The starting design was a helical minibinder of 83 residues, modelled against glycerol-3-phosphatase from Alphaproteobacteria.

The target sequence: MQPAFDTPFRVQAILFDMDGTLIDTKGPVERAWRAWAARHDLDPDAIIAVCHGVRSIETVRRFAPPHLDVEEEVRLLEQDYINDSEGVYAIPGALELMRALPPGRWAVVTSAPHEMARLRIAQAGLPLPELLIGADNVSRGKPDPEGYRAAATGLGFDPRDTLVFEDAPAGIRAGLAAGARVIGLTTTMPAAELPCDLCVADLTAIALDVRGDGLEITPRALR

The starting binder: MTRAERRARFARRLRRRLRRAVDEGRLSEDEAQTLFAIIMSLQGRPEALRRALDRIRTNPRVSENIRAKAAEELAYLLAFARD

Here is the predicted structure of the unmutated complex.
Amino acid sequence: MQPAFDTPFRVQAILFDMDGTLIDTKGPVERAWRAWAARHDLDPDAIIAVCHGVRSIETVRRFAPPHLDVEEEVRLLEQDYINDSEGVYAIPGALELMRALPPGRWAVVTSAPHEMARLRIAQAGLPLPELLIGADNVSRGKPDPEGYRAAATGLGFDPRDTLVFEDAPAGIRAGLAAGARVIGLTTTMPAAELPCDLCVADLTAIALDVRGDGLEITPRALR
Amino acid sequence: MTRAERRARFARRLRRRLRRAVDEGRLSEDEAQTLFAIIMSLQGRPEALRRALDRIRTNPRVSENIRAKAAEELAYLLAFARD
């Protein structure tokens, strides 16, 4: 279904989502939401169907009964999440790709809070970005392009000259709305559910050549 | 003073400076929000913030409005970080 894509192209910078893109955190994310749903007699499957790639406060606002203090519920949920390190590891190819990138040519844009994201990146053994845009750094979360625009600008580039890696529909829409190229990863859901033209299984599918005037990207063909 | 209180004070002061720039026509609303996101993402890490603002202000691929405001914010950081 997805077209084979082994023709190289050039960008000025790479903007990475974190959960499901650099770090596999599906287990802790879903466990936190199932526990929250159980505490409030909510349908966990309905929550999990839409929680990936969006800020916790947006999901809590969507599902919380009217009497709950949304900000308190988010605080409690995020405490449970950060205390759960079971099954957290780097996505294949993430370490190698991040190490190959010059410092000013990449950033992280995540729906996780900034300090939680830094802790997860370190826990996964990945290099910490100089620029990390977390949930609490933006006024509007994914699918709004604010975070990806800020990351591109913070690196000194036009968002249209960047490549976004994402695993969730909200994040893919955010990258596209910023004008970036987007490659989807099928780490969280199948390619058919991702609103982008090109998907790969993980970051081992990406060959990088650092040039004087940018980054040359060669995705490995998927048939 | 707690880390959260320092952050909130920093955010209020930054928001005031950016609001003034918008009101004076030196930034668009979107440009102000972009700079707010960048600067708040680096709050508490003054060397990283200095490097980011310097990179922004000297790069011709970034809009002139953002470049000019980044230069002002760098000057503000250097003046008040020494206090």

The binder met the target mainly through its second and third helices. Along helix 2, Gln33 hydrogen-bonded to target Glu146, Thr34 and Ile38 lay against the target helix bearing Ala150 and Thr153, and Leu42 rested on target Leu131. In the following loop, binder Arg45 sat near the like charge of target Arg118. From helix 3, Arg51 and Arg55 formed salt bridges with target Glu130, while Ile56 covered target Gly154. Just beyond, binder Asn59 hydrogen-bonded to the backbone of target Gly156.

Every structure and outcome here reflects how a computer model saw the interface, and none was measured in a lab.

## Step 1: Arg55Ser

Arg55Ser, in the binder's third helix, was predicted to be strongly deleterious. The arginine had paired with target Glu130, whereas serine only grazed target Leu155 and Gly156. Serine probably lacked the reach and charge to stand in for it, and the starting design remained the current lead.

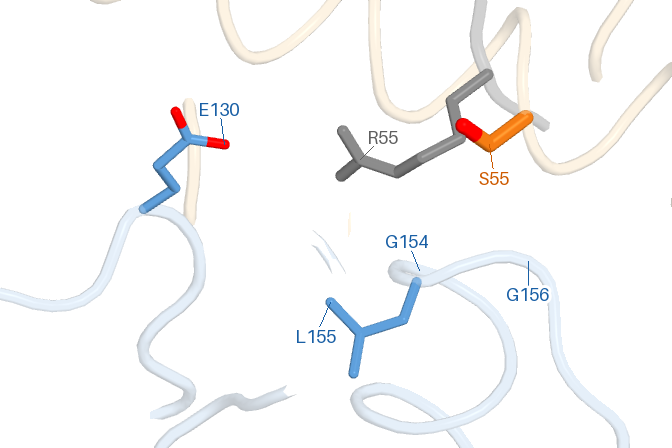
Arg55Ser, with the old side chain in gray, the new one in orange, and target Glu130, Gly154, Leu155 and Gly156 in blue. Throughout, dashed lines are the polar contacts of just the one model drawn; the discussion ignores those that don't recur across predictions.

## Step 2: Gln33Arg

On helix 2, Gln33Arg came out ahead in the prediction and became the current lead. Glutamine's hydrogen bond to target Glu146 gave way to an arginine lying against that same residue. A long, positive side chain may have suited this acidic neighbour well enough to offset its closeness to target Arg140.

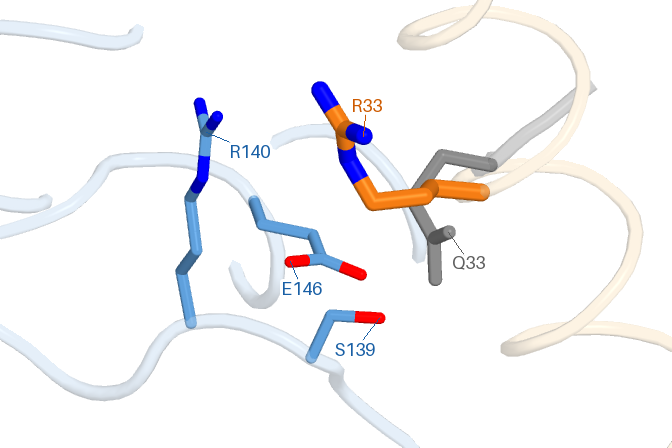
Gln33Arg beside target Ser139, Arg140 and Glu146.

## Step 3: Arg61Met

Arg61Met, in the loop after helix 3, was predicted to be neutral. Arginine had leaned on target Asp158 and formed a salt bridge with target Asp161, while methionine merely brushed Asp158. Ion pairs often contribute little when water competes for them, which may have been the case here. The current lead kept Arg61.

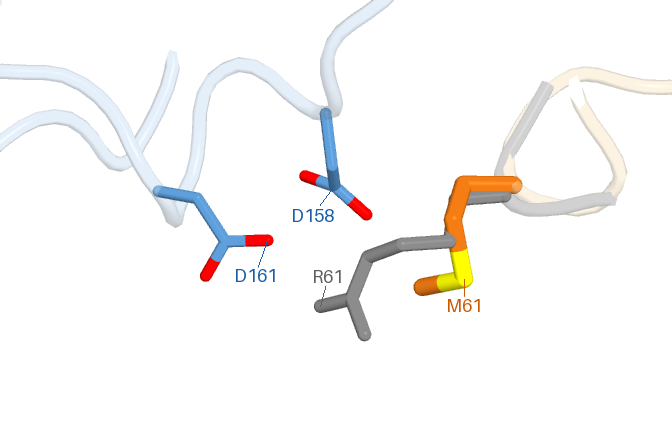
Arg61Met with target Asp158 and Asp161.

## Step 4: Arg55Ser

Arg55Ser, now made alongside Arg33, fell far behind the current lead in the prediction. In this background the arginine had hydrogen-bonded to the backbone of target Gly154 and Leu155 and lain along Leu155, and serine hardly reached that stretch. Binder Val62 and Ile66 picked up contacts with target Gly156 and Thr153, respectively, but these apparently could not compensate. Arg55 stayed.

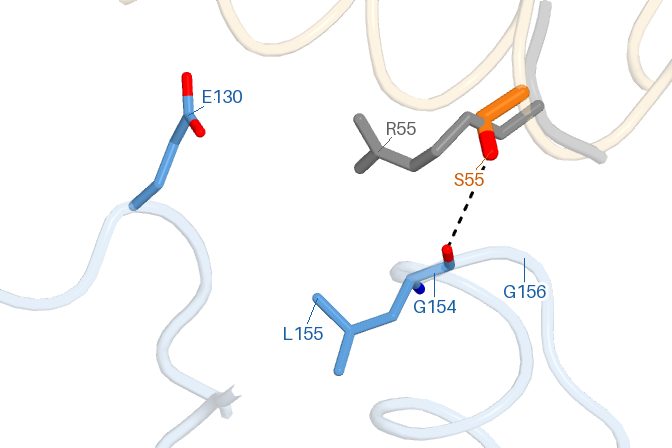
Arg55Ser among target Glu130, Gly154, Leu155 and Gly156.

## Step 5: Ala48Gly

Ala48Gly, in helix 3, was predicted to diminish binding and was dropped. Alanine's methyl group had touched target Glu130, and glycine made no lasting contact. Elsewhere, binder Arg33 let go of target Glu146 and binder Arg45 lost a hydrogen bond to the Glu130 backbone, although binder Arg3 gained a salt bridge with target Glu115. Both the missing methyl and glycine's tendency to loosen helices could have contributed.

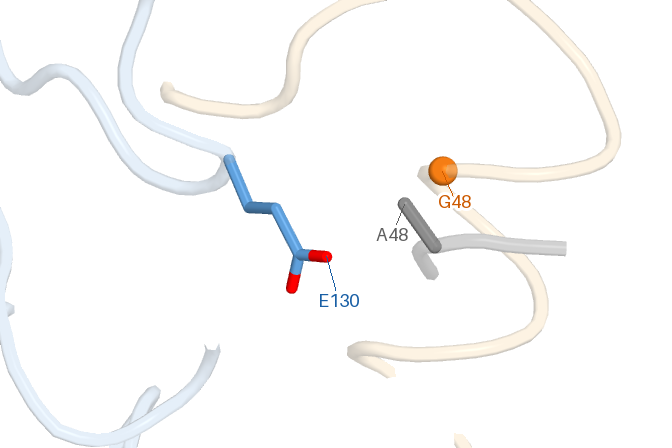
Ala48Gly next to target Glu130.

## Step 6: Arg51Lys

Arg51Lys, also in helix 3, came out level with the current lead in the prediction. The salt bridge to target Glu130 disappeared, lysine found no regular partner, and binder Arg55 no longer lay against target Leu155. That particular bridge therefore seemed dispensable, at least while the position stayed positive. The mutation was not carried forward.

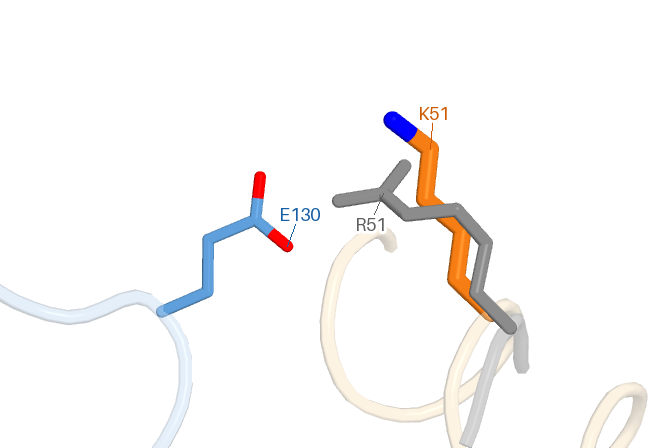
Arg51Lys and target Glu130.

## Step 7: Ser41Trp

With Ser41Trp in helix 2, the design was expected to be a much weaker binder. Serine had sat just within reach of target His114, Asn137 and the strand from Leu131 to Ile133. With tryptophan, the binder could not be placed reliably, so there were no new contacts to interpret. The large ring probably did not fit, and serine was retained.

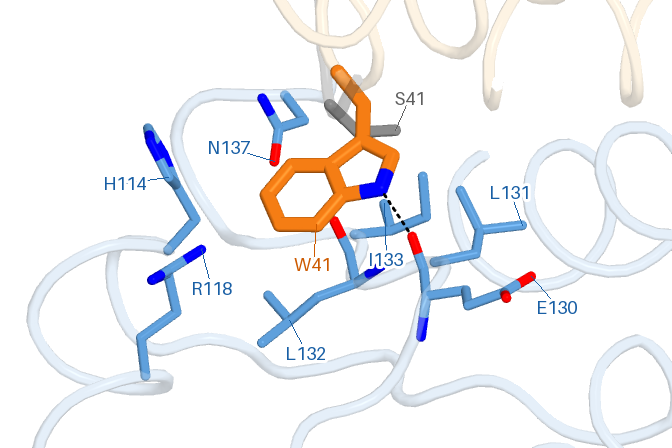
Ser41Trp with target His114, Arg118, Glu130 through Ile133, and Asn137.

## Step 8: Ala68Arg

The prediction for Ala68Arg was neutral. This position lay on the binder's fourth helix, where neither alanine nor arginine engaged the target consistently. The added charge presumably had nothing to act on, and the current lead was unchanged.

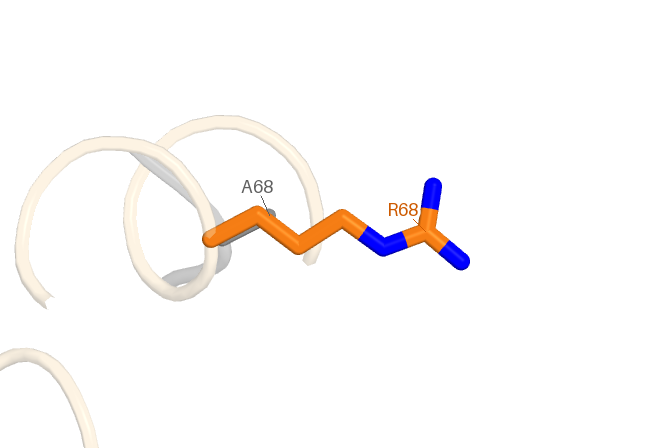
Ala68Arg, with no target residue near enough to be drawn.

## Step 9: Ser41His

Ser41His was predicted to be severely deleterious and was set aside. Serine's light contact with the target strand and its neighbours was replaced by a complex whose arrangement was uncertain. Histidine is smaller and more polar than tryptophan, so the result suggested that even a modest ring took up too much room.

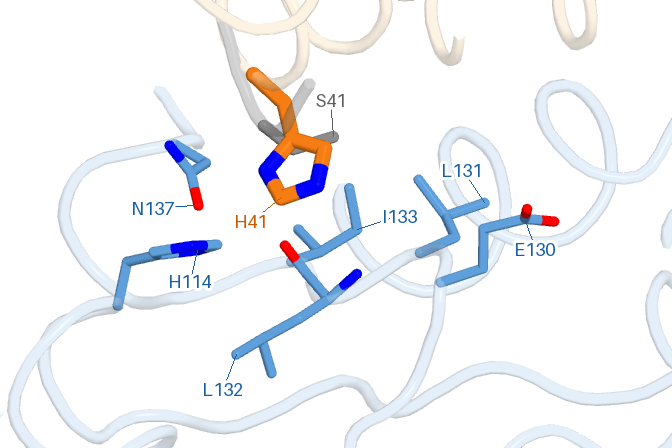
Ser41His near target His114, Glu130 through Ile133, and Asn137.

## Step 10: Ser41Lys

Ser41Lys came out far behind in the prediction. Once again, no dependable binding geometry emerged. Lysine is flexible and charged, and what it shares with tryptophan and histidine is being much larger than serine. Crowding near target Leu131 to Ile133 was thus the simplest inference, and Ser41 stayed.

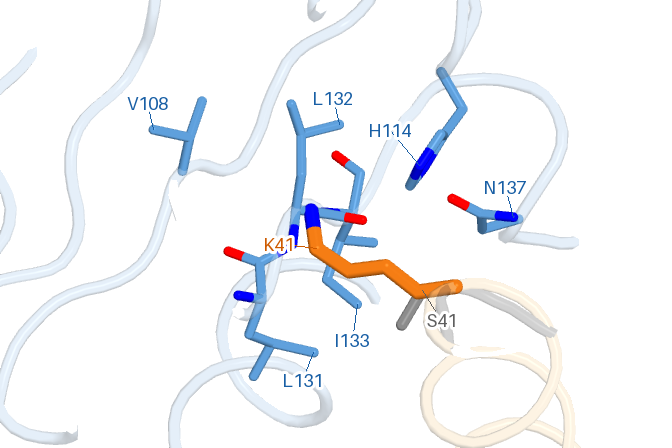
Ser41Lys, laid onto the earlier design's pose, with target Val108, His114, Leu131 through Ile133, and Asn137.

## Step 11: Ala52Val

Ala52Val, in helix 3, was predicted to boost binding. Alanine had only skimmed target Gly154, but valine settled against both Gly154 and target Glu130. Binder Val62 also came to rest on target Gly156, and binder Ile66 on target Thr153. Glycine leaves the target's backbone exposed, and valine's extra methyl groups plausibly filled the space above it. Val52 joined Arg33 in the current lead.

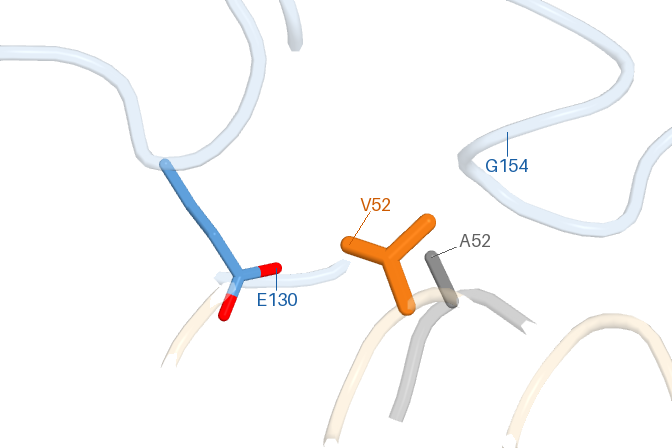
Ala52Val with target Glu130 and Gly154.

## Step 12: Arg3Lys

On helix 1, Arg3Lys left predicted binding essentially unchanged. Arginine had made only glancing contact with target Glu115, and lysine made none that persisted. There seemed to be little to lose at this fringe of the interface, and the current lead kept its arginine.

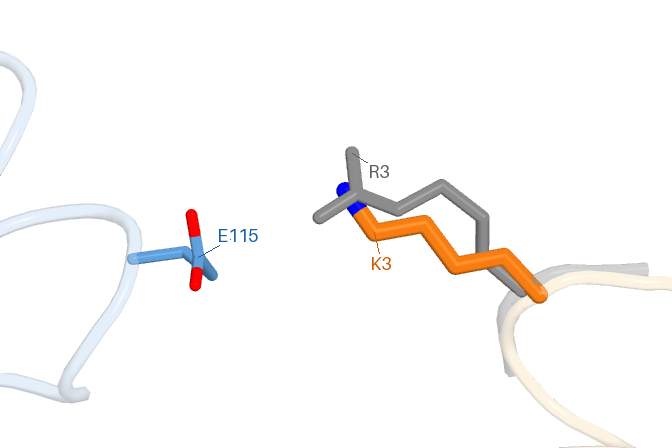
Arg3Lys and target Glu115.

## Step 13: Val52Leu

Val52Leu was predicted to diminish binding sharply. Where valine had fitted against target Glu130 and Gly154, leucine only brushed target Leu131 and Gly154. The losses spread: binder Leu42 left Leu131, binder Arg51 lost its bridge to Glu130, and binder Arg55 lost its hydrogen bond to the Gly154 backbone. The longer side chain may have propped the surfaces apart at a site that alanine underfilled. Valine was kept.

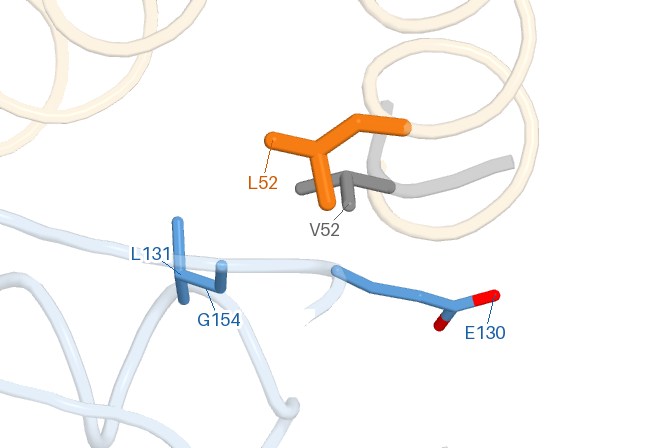
Val52Leu beside target Glu130, Leu131 and Gly154.

## Step 14: Arg51Leu

The Arg51Leu variant was expected to be a weaker binder and was not kept. Leucine gave up the salt bridge with target Glu130 and found nothing in its place, though binder Arg55 gained a hydrogen bond to the backbone of target Leu155. Lysine had lost the same bridge without penalty, so a positive charge near Glu130, or simply a polar surface, may have mattered more than the bridge itself.

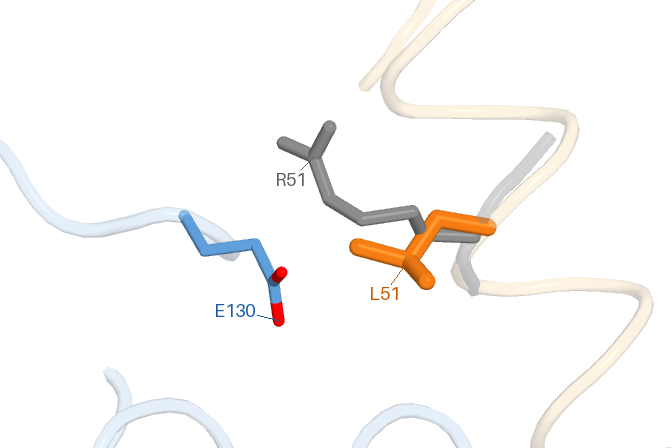
Arg51Leu with target Glu130.

## Step 15: Arg3Glu

Arg3Glu was predicted to be neutral despite reversing the charge. The faint contact with target Glu115 vanished, and glutamate formed no stable replacement. Together with the lysine result, this suggested that binder position 3 had little say in the interface. The current lead stood.

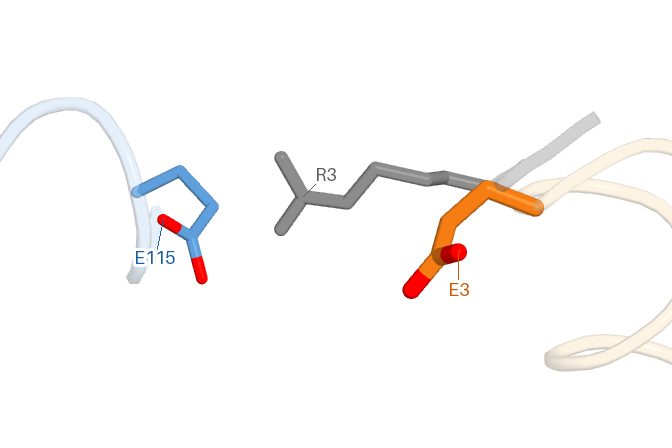
Arg3Glu shown with target Glu115.

## Step 16: Arg33Gln

Arg33Gln, which restored the starting residue, came out behind in the prediction. Glutamine hydrogen-bonded to target Arg140 and removed the meeting of like charges, but it gave up arginine's contact with target Glu146. The comparison had now favored arginine in both directions, perhaps because covering Glu146 was worth more than a glutamine hydrogen bond to either neighbour. Arg33 stayed.

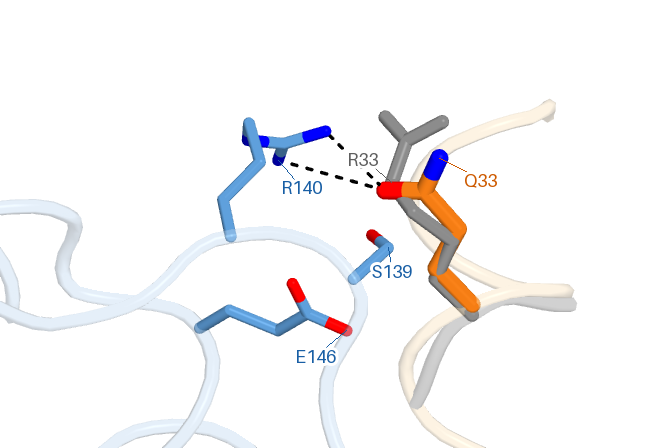
Arg33Gln among target Ser139, Arg140 and Glu146.

## Step 17: Asn59Ser

Asn59Ser, in the loop after helix 3, was predicted to be beneficial and entered the current lead. Like asparagine, serine sat against target Gly156 and hydrogen-bonded to its backbone, so the local contacts did not explain the gain. Nearby, binder Arg61 met target Phe157, and binder Val62 took over from Ile66 against target Thr153, while binder Arg55 lost its hydrogen bond to target Gly154. The shorter side chain may have let the loop settle more comfortably.

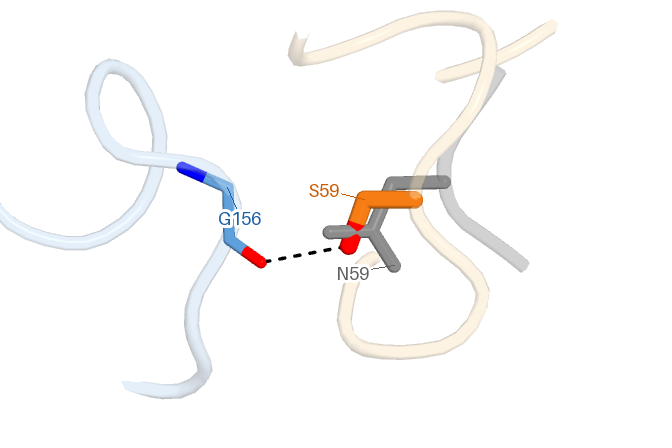
Asn59Ser next to target Gly156.

## Step 18: Ile56Tyr

Ile56Tyr, on helix 3, was predicted to be strongly deleterious, and isoleucine was retained. Tyrosine kept the contact with target Gly154 and extended to target Thr153, while binder Arg61 gained a salt bridge with target Asp161. Binder Val62, however, lost its hold on Thr153. The ring may have displaced that loop residue, but the contacts alone did not account for so large a drop.

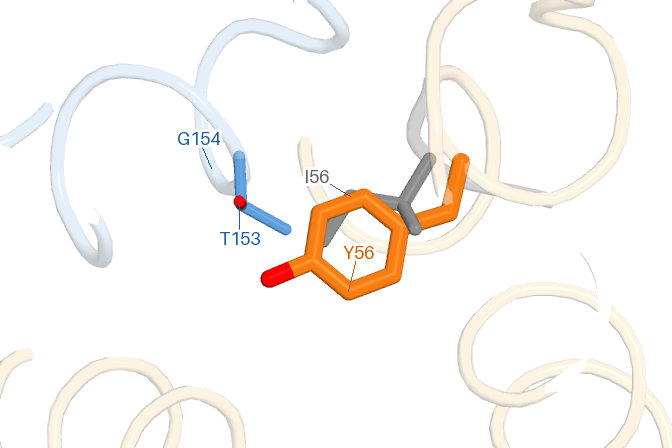
Ile56Tyr with target Thr153 and Gly154.

## The final design

The best design in the series carried Gln33Arg + Ala52Val + Asn59Ser. It was expected to be a much stronger binder than the start, and its interface was predicted with confidence.

Its sequence: MTRAERRARFARRLRRRLRRAVDEGRLSEDEARTLFAIIMSLQGRPEALRRVLDRIRTSPRVSENIRAKAAEELAYLLAFARD

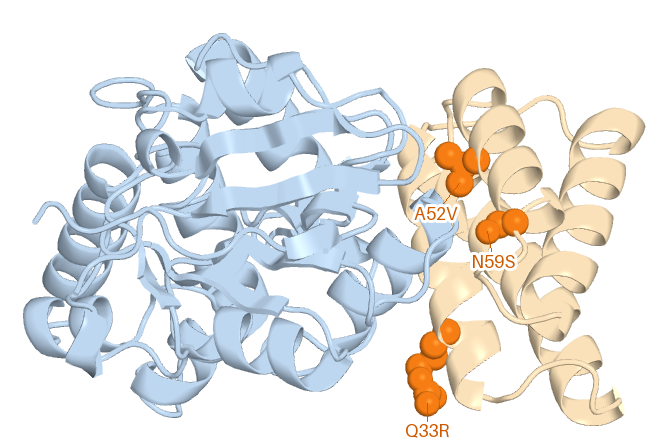
The whole final complex, with the target in pale blue, the binder in pale orange, and the side chains that differ from the start as orange spheres.

So what did this target want from a binder? The predictions favored compact side chains fitted closely over the target's surface from Ala150 to Phe157. Binder Thr34, Ile38, Val52, Ile56 and Val62 supplied that cover, with Ser59 holding the backbone of target Gly156, while binder Leu42 lay on the strand at target Leu131. Size mattered: valine was preferred to both alanine and leucine at binder position 52, isoleucine to tyrosine at 56, serine to asparagine at 59, and alanine to glycine at 48.

Around that core, the predictions favored long, positive side chains near the target's glutamates. That meant arginine at binder position 55, reaching target Glu130 and Leu155, arginine at 33 against target Glu146, and either arginine or lysine at 51. Binder Arg45 also engaged target His114 and Glu115, though it was never varied. The mutations tried at binder positions 3, 61 and 68 made little difference.

What the predictions penalized most was shortening binder Arg55 or adding too much bulk where the surfaces already met: leucine at 52, tyrosine at 56, and every larger residue tried at 41, where a small serine fitted against target Asn137.